# Reading an antibody interface with a YokE-like PH domain

The target is a YokE-like PH domain-containing protein from Bacillaceae. Its site combines a stretch of β-strand with neighboring helices and loops.

Target sequence: MGQRRDLKELSMYLEEDERIFLYVQSKLDERNGILGVTQNRILFTHKPLMKPAYLDTTSYDSIDYILYTEGTGEGELSIHMNNGDIKYVTSHRLIHLKGVSDIVRMFVNNHQRDLLFRNTFNRKQLLE

The binder is an antibody Fv, made of the variable domains of a heavy chain (HC) and a light chain (LC).

Starting design: VH: EVQLVQSGAEVKKPGSSVKVSCKASGYTFSGYAISWVRQAPGQGLEWMGEIHELLGTTYYAQKFQGRVTITADESTSTAYMELSSLRSEDTAVYYCARNLEGFVLSGEYWGQGTLVTVSS VL: NFMLTQPHSVSESPGKTVTISCTRSSGSIGDMYVQWYQQRPGSAPTTVIYRDSERPSGVPDRFSGSIDSSSNSASLTISGLKTEDEADYYCQSIDMDLFSVVFGGGTKLTVL

Here is the predicted structure of the unmutated complex.
């Protein structure tokens, strides 16, 4: 019931062409909820039965790098932001959290490659 | 045990429609996406689209956009694929497949297939 | 839009090892997970590898999957070949731009 509410809440925040590739029951900085991965961002939602929903979003262009580690029965994904902040995601769903790490790293790398291309192209245009 | 049981074979005339059902059991139906994949005789696999009822998402392959409708009914744990304006090249075995939990576009369990024959 | 290219057929003797390649035509093979499906004649496909290299429960560990970034390809390796492994094998990935599934053309494995 709580997981169903969290997942429904996640879908309500999607933009028109935004697609979820993977979602997992997890904790974000010790808050229980559902983490979702789209082509644009990481979303985390929690909808308590009698309280307002919680939403956190992390755009891929705001991420410097991510690290994934596994302990006994629990995985941890640390999201290192460009501004120096770190968000911690943990889950007992190890296979799913590893999948999140893999997909997020791919999207972050793609965004960094795209940003590098634009900066190189823009710099070339300015010098010409 | 996760099972996907599809409706029986159908013979259809060109220009008509077909609706194939996929009844799921052994898991919470609305929490997983169901994909539809077809295979023409002697040919490879071709993805048609998918539905995730709880997320409220439905995706279609570009080739089938406008001809295919994928729906689901949680109360009966059944997904449906309807293909309209049938042509002879739509003759194929149609499969439903359940995706991995929390993943999209990754079939984990497959139905037995439904042969749809389109002939005049 | 990209294609996944597989050899049309491969063959090998029982007890030996075979590798089936799956090459992505544009973009990186590492952009999304690769799945592998086995289809015996007259049967529905079954999943033998998901997420590049992971085996579903019940799939023998003689089936393995790998990614080679330098050749932009995925590979399915079957060691200790058995006659029951004779089947068609399909790789599959996801086109992130179209949000759609892409299958390879399939490979017929003959065990002689």
């Amino acid at each position: 019931m709580g997981q169903r509410r969290d997942l429904k809440e996640l879908s309500m925040y999607l933009e028109e062409d935004e697609r979820i590739f993977l979602y997992v029951q997890s904790k974000l900085d010790e808050r229980n909820g559902i983490l979702g991965v789209t082509q644009n961002r990481i979303l985390f939602t929690h909808k308590p039965l009698m309280k307002p929903a919680y939403l956190d979003t992390t755009s891929y262009d705001s991420i410097d790098y991510i690290l994934y580690t596994e302990g006994t029965g629990e995985g941890e994904l640390s999201i290192h932001m460009n501004n120096g902040d770190i968000k911690y995601v943990t889950s007992h769903r190890l296979i799913h959290l590893k999948g999140v790490s893999d997909i997020v790293r791919m999207f972050v790398n793609n965004h960094q490659r795209d940003l590098l291309f634009r900066n190189t192209f823009n710099r070339k245009q300015l010098l010409e | 045990e996760v099972q996907l049981v599809q409706s029986g074979a159908e013979v259809k005339k060109p220009g008509s429609s077909v609706k194939v059902s996929c009844k799921a059991s052994g898991y919470t139906f609305s929490g997983y996406a169901i994909s539809w994949v077809r295979q023409a005789p002697g040919q490879g696999l071709e993805w048609m689209g998918e539905i995730h009822e709880l997320l409220g998402t439905t995706y279609y392959a570009q080739k089938f956009q406008g001809r295919v409708t994928i729906t689901a009914d949680e109360s009966t744990s059944t997904a449906y694929m309807e293909l309209s304006s049938l042509r002879s090249e739509d003759t194929a075995v149609y499969y439903c497949a359940r995706n991995l939990e929390g993943f999209v576009l990754s079939g984990e369990y497959w139905g037995q297939g439904t042969l749809v024959t389109v002939s005049s | 839009n990209f294609m996944l290219t597989q050899p049309h057929s491969v063959s090998e003797s029982p007890g030996k090892t075979v590798t089936i390649s799956c090459t992505r035509s544009s973009g990186s093979i590492g952009d999304m997970y690769v799945q592998w499906y086995q289809q015996r004649p007259g049967s529905a496909p079954t999943t033998v590898i998901y997420r590049d290299s992971e085996r579903p429960s019940g799939v023998p560990d003689r089936f393995s999957g790998s990614i080679d970034s330098s050749s932009n390809s995925a590979s399915l390796t079957i060691s200790g070949l058995k006659t029951e492994d004779e089947a068609d094998y399909y790789c599959q990935s996801i086109d992130m731009d179209l949000f759609s599934v892409v299958f390879g053309g399939g490979t017929k494995l003959t065990v002689l």

On the target, the strand presents F21, L22 and Y23, preceded by loop residues R19 and I20. One helical patch includes R4, L7, K8 and S11, and another runs from I95 to N110.

Antibody residues always carry HC or LC, and unprefixed residues belong to the target. Numbering runs sequentially along each chain and follows no antibody scheme. Each mutant is made from and compared with the template, the best design so far. All structures and effects come from computation, not from experiment.

## HC V104M

In CDR-H3, HC V104 rests against F21, and their backbones share a hydrogen bond. Does the methionine mutant retain less affinity than the template?

Prediction: No, it is expected to hold more.

Methionine keeps both interactions and also reaches Y23, while LC F99 picks up I20. The longer, flexible side chain probably fits the aromatic strand surface better. HC V104M enters the template.

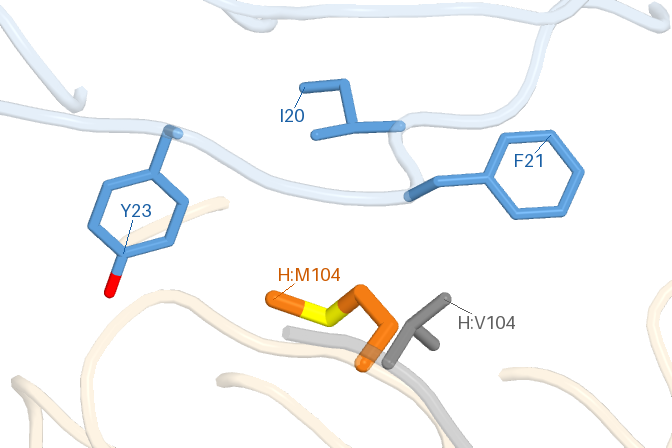
HC V104M, with the old side chain in gray, the new one in orange, and target I20, F21 and Y23 in blue. Each close-up shows one of several predicted models, with close polar atoms joined by dashes; the text follows the consensus of the predictions, so the two can differ.

## LC F99M

In CDR-L3, LC F99 lies against R19, I20 and F21. Is a methionine mutant expected to keep, gain or lose binding?

Prediction: It is likely to lose binding.

Methionine keeps R19 and F21 but trades I20 for Q39, and HC M104 loses touch with Y23. A flat ring may suit the arginine and phenylalanine surfaces better than a flexible chain does. The template keeps LC F99.

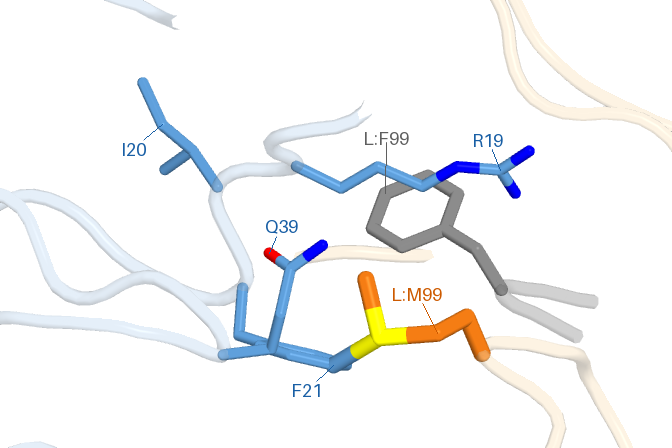
LC F99M with target R19, I20, F21 and Q39.

## HC L55F

In CDR-H2, HC L55 nestles among L7, S11, I20 and Y23, and its backbone hydrogen-bonds to S11. Should we expect phenylalanine to leave binding intact, or change it?

Prediction: It should change it, much for the worse.

The mutant cannot be placed reliably on the target, so its contacts are unknown. A rigid ring may fit poorly in a space that accommodates leucine. The template is unchanged.

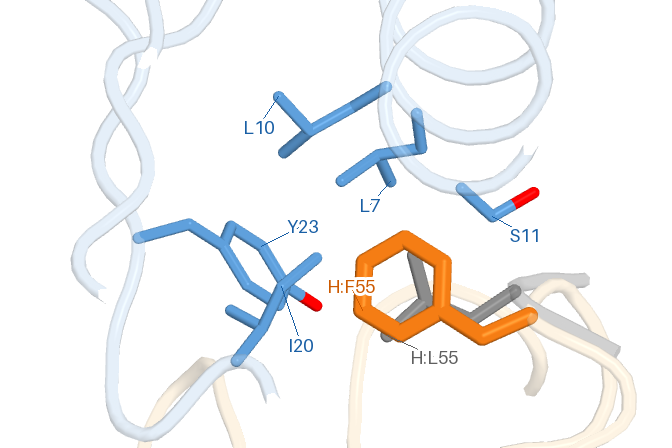
HC L55F with target L7, S11, I20 and Y23.

## HC L55D

Aspartate now replaces the same leucine beside L7, S11, I20 and Y23. Does this mutant outperform the template at binding?

Prediction: No, it is computed to underperform badly.

No trustworthy model of the complex emerges. Aspartate branches much as leucine does, so the likely problem is the cost of stripping water from a charge in largely nonpolar surroundings. Leucine stays.

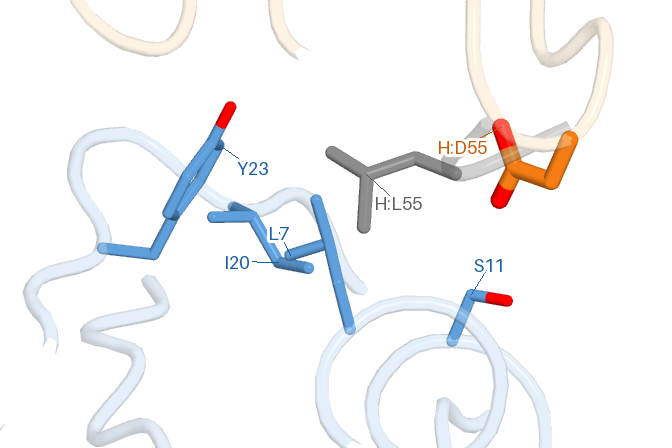
HC L55D laid onto the template's pose, with target L7, S11, I20 and Y23.

## HC M104T

HC M104 touches F21 and Y23 and pairs with the backbone of F21. Does a threonine mutant show enhanced affinity over the template?

Prediction: No, its modelled affinity is greatly diminished.

Threonine retains both interactions with F21 but misses Y23, and LC F99 loses I20. Being short like valine and also polar, it probably covers this hydrophobic surface poorly. Methionine stays.

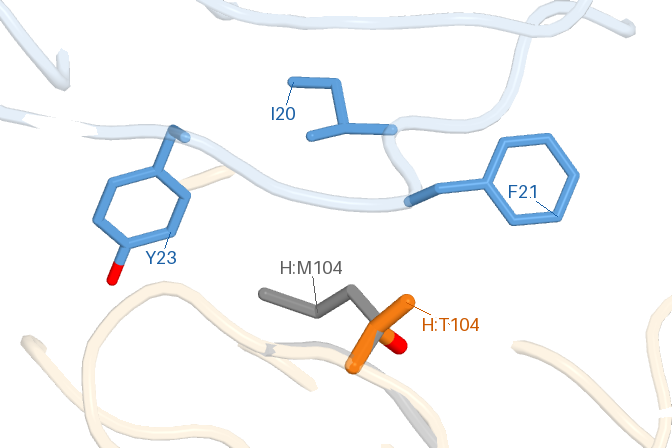
HC M104T with target I20, F21 and Y23.

## LC M96I

In CDR-L3, LC M96 meets F21, M106 and F107. Relative to the template, is the isoleucine mutant a tighter or a looser binder?

Prediction: Neither; its predicted affinity is about the same.

Isoleucine keeps F21 and F107 but gives up M106, and LC F99 loses I20. Those contacts may matter little, or a less flexible side chain may offset their loss. The mutation is not carried forward.

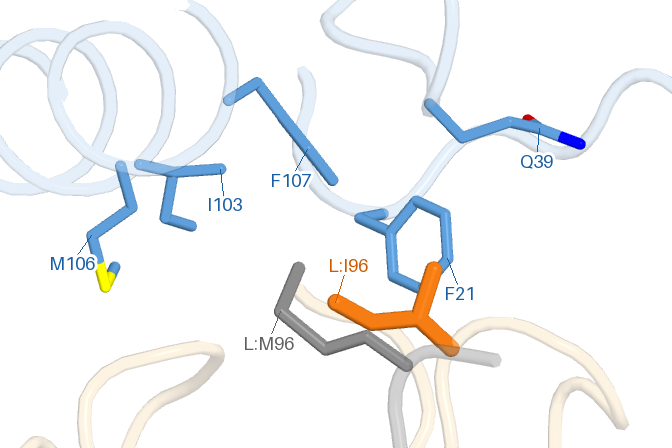
LC M96I with target F21, I103, M106 and F107.

## LC D31W

In CDR-L1, LC D31 only grazes M106. Does a tryptophan mutant retain less affinity than the template?

Prediction: Yes, it is expected to retain less.

Tryptophan settles against M106 and Q112, so the added contacts do not explain the decline. Aspartate's charge or its effect on the loop may matter more than extra surface. The template keeps LC D31.

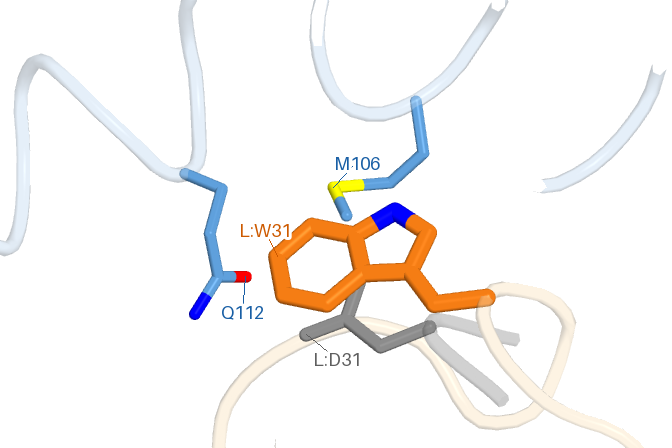
LC D31W with target M106 and Q112.

## LC M96W

Tryptophan replaces LC M96, which bridges F21 on the strand and M106 and F107 on the helix. Would you expect this mutant to keep, gain or lose binding?

Prediction: It is likely to lose binding.

Tryptophan touches F21 and F107 but not M106. Elsewhere, HC L54 loses K8, HC M104 loses Y23 and LC F99 loses I20. Such scattered losses suggest that the large ring shifts how the antibody sits. The template is unchanged.

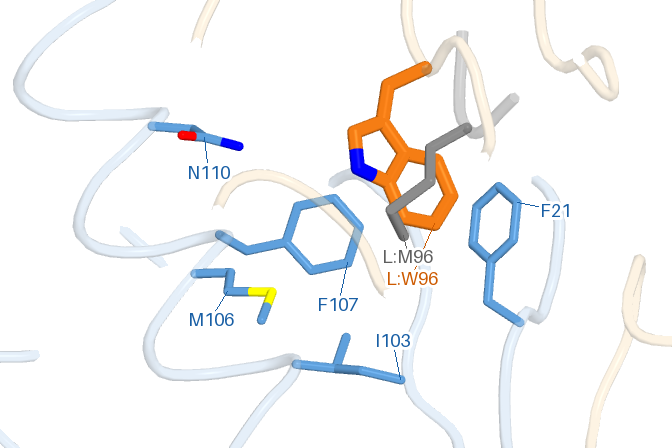
LC M96W with target F21, M106, F107 and N110.

## HC L55W

HC L55 occupies the space lined by L7, S11, I20 and Y23. Should we expect tryptophan to leave binding intact, or change it?

Prediction: It should make binding far weaker.

The bound arrangement is too uncertain to show contacts. As with phenylalanine, aromatic bulk plausibly crowds this space. The mutation is set aside.

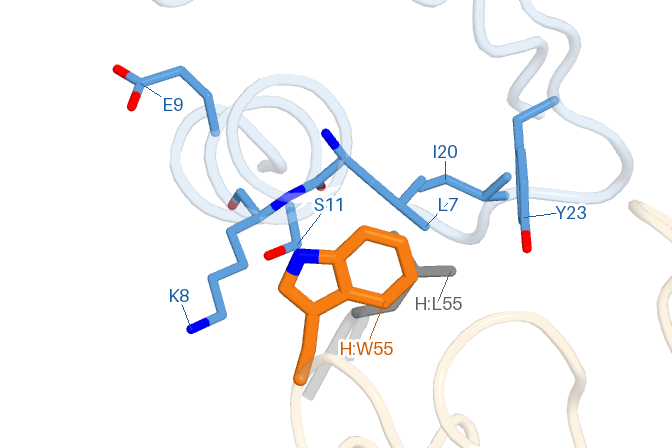
HC L55W laid onto the template's pose, with target L7, S11, I20 and Y23.

## HC L54I

In CDR-H2, HC L54 leans on the helix at R4, L7 and K8. Does the isoleucine mutant outperform the template at binding?

Prediction: Yes, it is computed to outperform it.

Isoleucine touches the same residues, so the contacts leave the gain unexplained. Branching closer to the backbone may refine the fit or steady the loop. HC L54I joins the template.

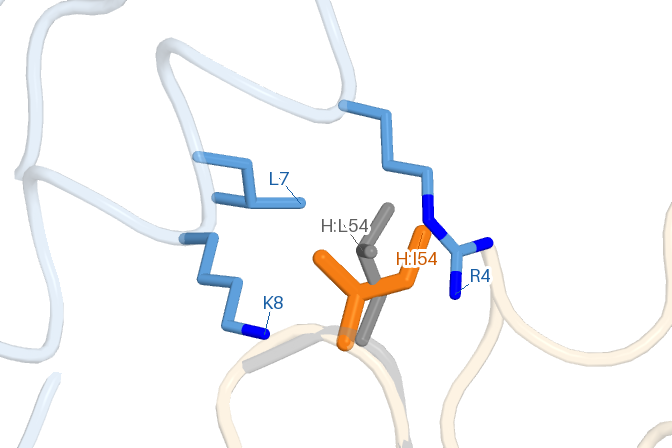
HC L54I with target R4, L7 and K8.

## LC M96V

LC M96 still contacts F21, M106 and F107. Does a valine mutant show enhanced affinity over the template?

Prediction: Yes, its modelled affinity is enhanced.

Valine keeps F21 and F107 without reaching M106, and LC M32 loses its contact with I103. Since isoleucine is neutral here and tryptophan harmful, a compact hydrophobic group may let the loop sit most comfortably. LC M96V is carried forward.

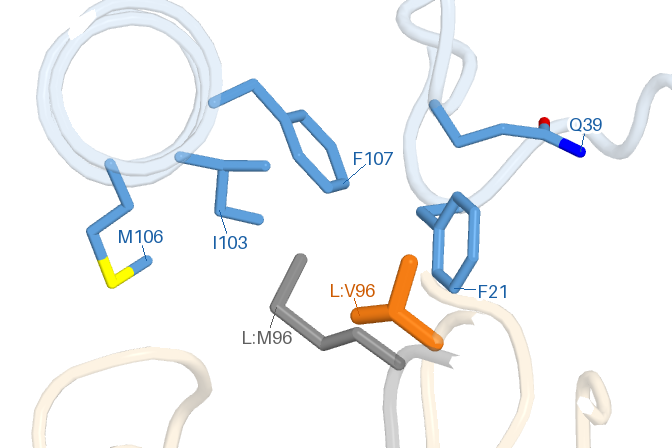
LC M96V with target F21, I103, M106 and F107.

## HC G102A

In CDR-H3, HC G102 forms a backbone-to-backbone hydrogen bond with Y23. Relative to the template, is the alanine mutant a tighter or a looser binder?

Prediction: It is expected to be much looser.

No dependable binding geometry is found. Glycine allows close approaches and backbone angles that other residues resist, so even a methyl group may disrupt pairing with the strand. Glycine stays.

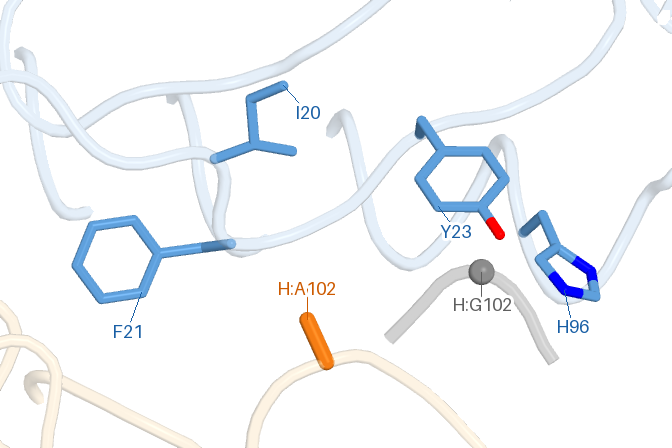
HC G102A laid onto the template's pose, with target I20, F21, Y23 and H96.

## HC L55W alongside HC I54 and LC V96

In the updated template, HC L55 still contacts L7, S11, I20 and Y23, with a backbone hydrogen bond to S11. Does the tryptophan mutant retain less affinity than this template?

Prediction: Yes, it is predicted to retain less.

Tryptophan touches the same residues but exchanges the S11 hydrogen bond for one to the backbone of L7. The penalty is milder than before, suggesting that the intervening mutations help accommodate a ring that remains awkward. Leucine is retained.

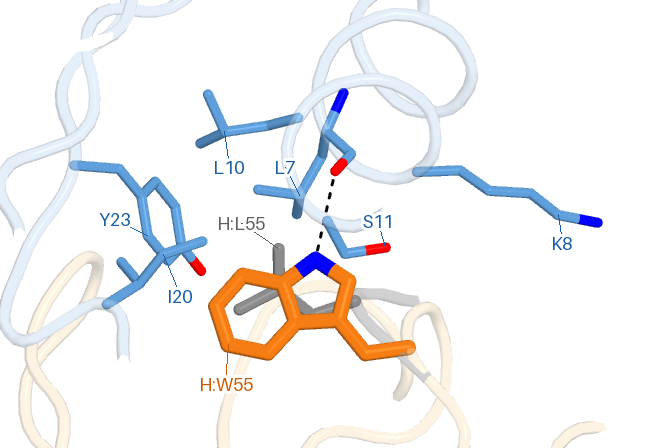
HC L55W with target L7, K8, S11, I20 and Y23.

## LC D31L

LC D31 now brushes lightly against M106 and N110. Is a leucine mutant expected to keep, gain or lose binding?

Prediction: It is likely to lose a great deal.

The modelled complex is too uncertain to interpret. Both leucine and tryptophan fare worse than aspartate, which hints that this edge position prefers a small, charged residue. The template is unchanged.

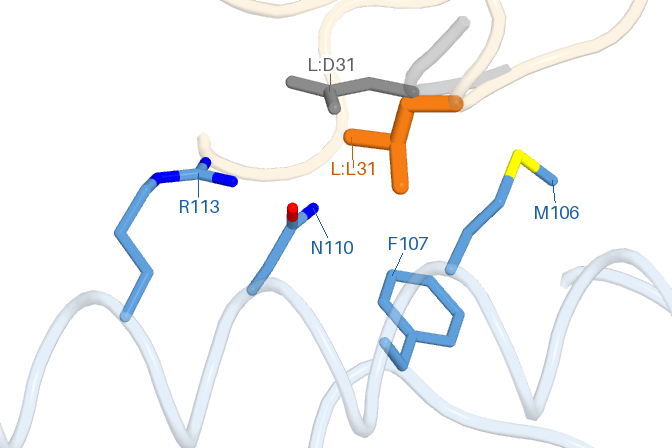
LC D31L laid onto the template's pose, with target M106, F107, N110 and R113.

## HC G107L

In CDR-H3, HC G107 makes no lasting contact with the target. Should we expect leucine to leave binding intact, or change it?

Prediction: It should change it, for the better.

Leucine makes no consistent target contact either, so direct interactions cannot account for the gain. Replacing a flexible glycine might help hold the loop in its bound shape. HC G107L joins the template.

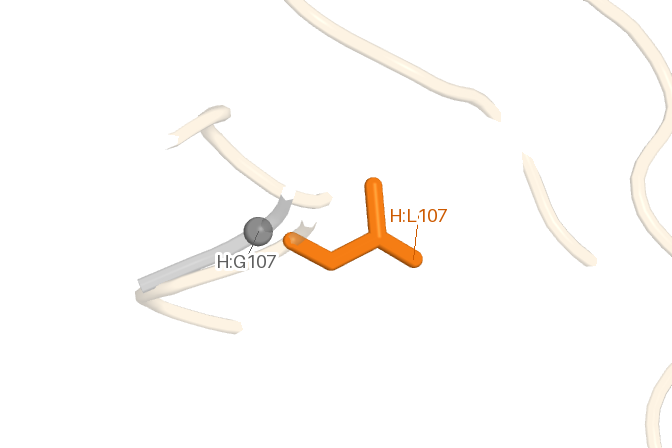
HC G107L, with no target residue near enough to be drawn.

## LC F99L

In this template, LC F99 rests on R19 and F21. Does a leucine mutant outperform the template at binding?

Prediction: No, it is computed to underperform.

Leucine keeps both contacts, its backbone gains a hydrogen bond to R19, and HC E50 forms a salt bridge with R19. These additions do not explain a decline, but together with the methionine result, the outcome suggests that the aromatic ring matters. Phenylalanine stays.

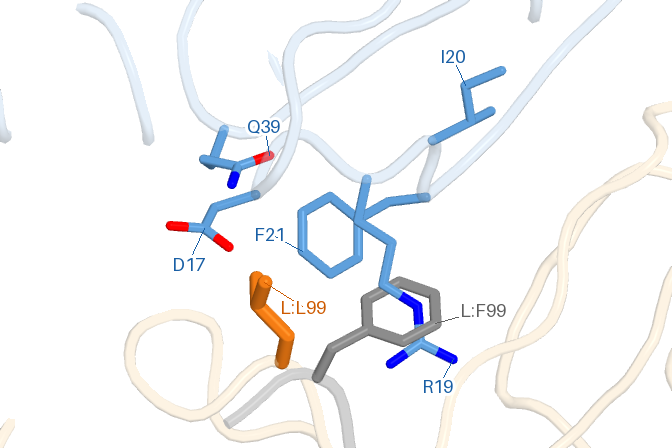
LC F99L with target R19, I20, F21 and Q39.

## HC F103Y

In CDR-H3, HC F103 lies against L22 and H96. Does a tyrosine mutant show enhanced affinity over the template?

Prediction: No, its predicted affinity is comparable.

Tyrosine keeps L22 but loses H96, while LC M32 regains I103. These changes may balance out, leaving the hydroxyl with no net benefit. The template keeps HC F103.

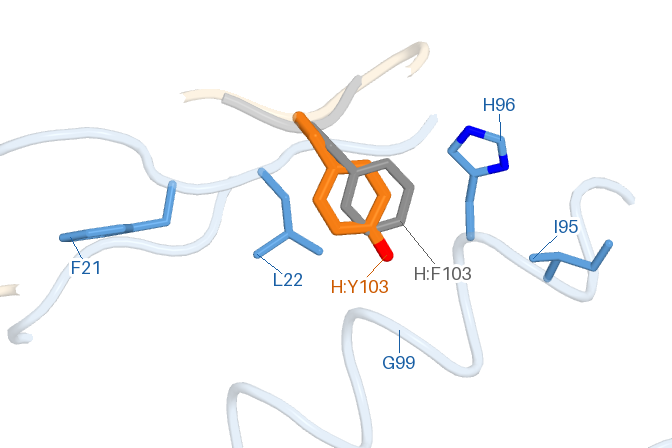
HC F103Y with target L22, I95, H96 and G99.

## The resulting design

The best design carries HC L54I, HC V104M, HC G107L and LC M96V. It is predicted to bind far better than the starting design, and its interface is modelled with confidence.

Final design: VH: EVQLVQSGAEVKKPGSSVKVSCKASGYTFSGYAISWVRQAPGQGLEWMGEIHEILGTTYYAQKFQGRVTITADESTSTAYMELSSLRSEDTAVYYCARNLEGFMLSLEYWGQGTLVTVSS VL: NFMLTQPHSVSESPGKTVTISCTRSSGSIGDMYVQWYQQRPGSAPTTVIYRDSERPSGVPDRFSGSIDSSSNSASLTISGLKTEDEADYYCQSIDVDLFSVVFGGGTKLTVL

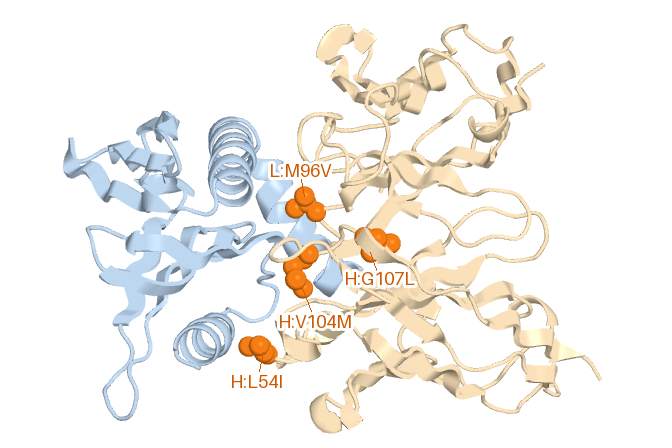
The whole final complex, with the target in pale blue, the antibody in pale orange and the side chains that differ from the start as orange spheres.

## What this target wants from a binder

At the strand, the predictions favor backbone pairing, HC G102 with Y23 and HC M104 with F21. Glycine suits the first position and a long hydrophobic side chain the second. Between them, HC 103 accepts phenylalanine or tyrosine against L22.

Around L7, they favor branched aliphatic residues, isoleucine at HC 54 and leucine at HC 55. Around F21, they favor a compact valine at LC 96, which also meets F107, and phenylalanine at LC 99, which also meets R19. Aspartate at LC 31 and leucine at HC 107 are preferred despite little or no target contact.

Polar interactions complete the modelled interface, although no mutant tests them. HC E74 and HC E101 form salt bridges with R4 and R93, respectively, while hydrogen bonds link HC S30 to R4, HC G31 and HC H52 to Y23, and LC Y33 to D102.

The predictions argue most strongly against aromatic rings or aspartate at HC 55, alanine at HC 102, threonine at HC 104 and leucine at LC 31. They also disfavor tryptophan at LC 31 or LC 96, and loss of the ring at LC 99. On this target, they tend to reward a side chain of suitable size and chemistry over one that simply touches more.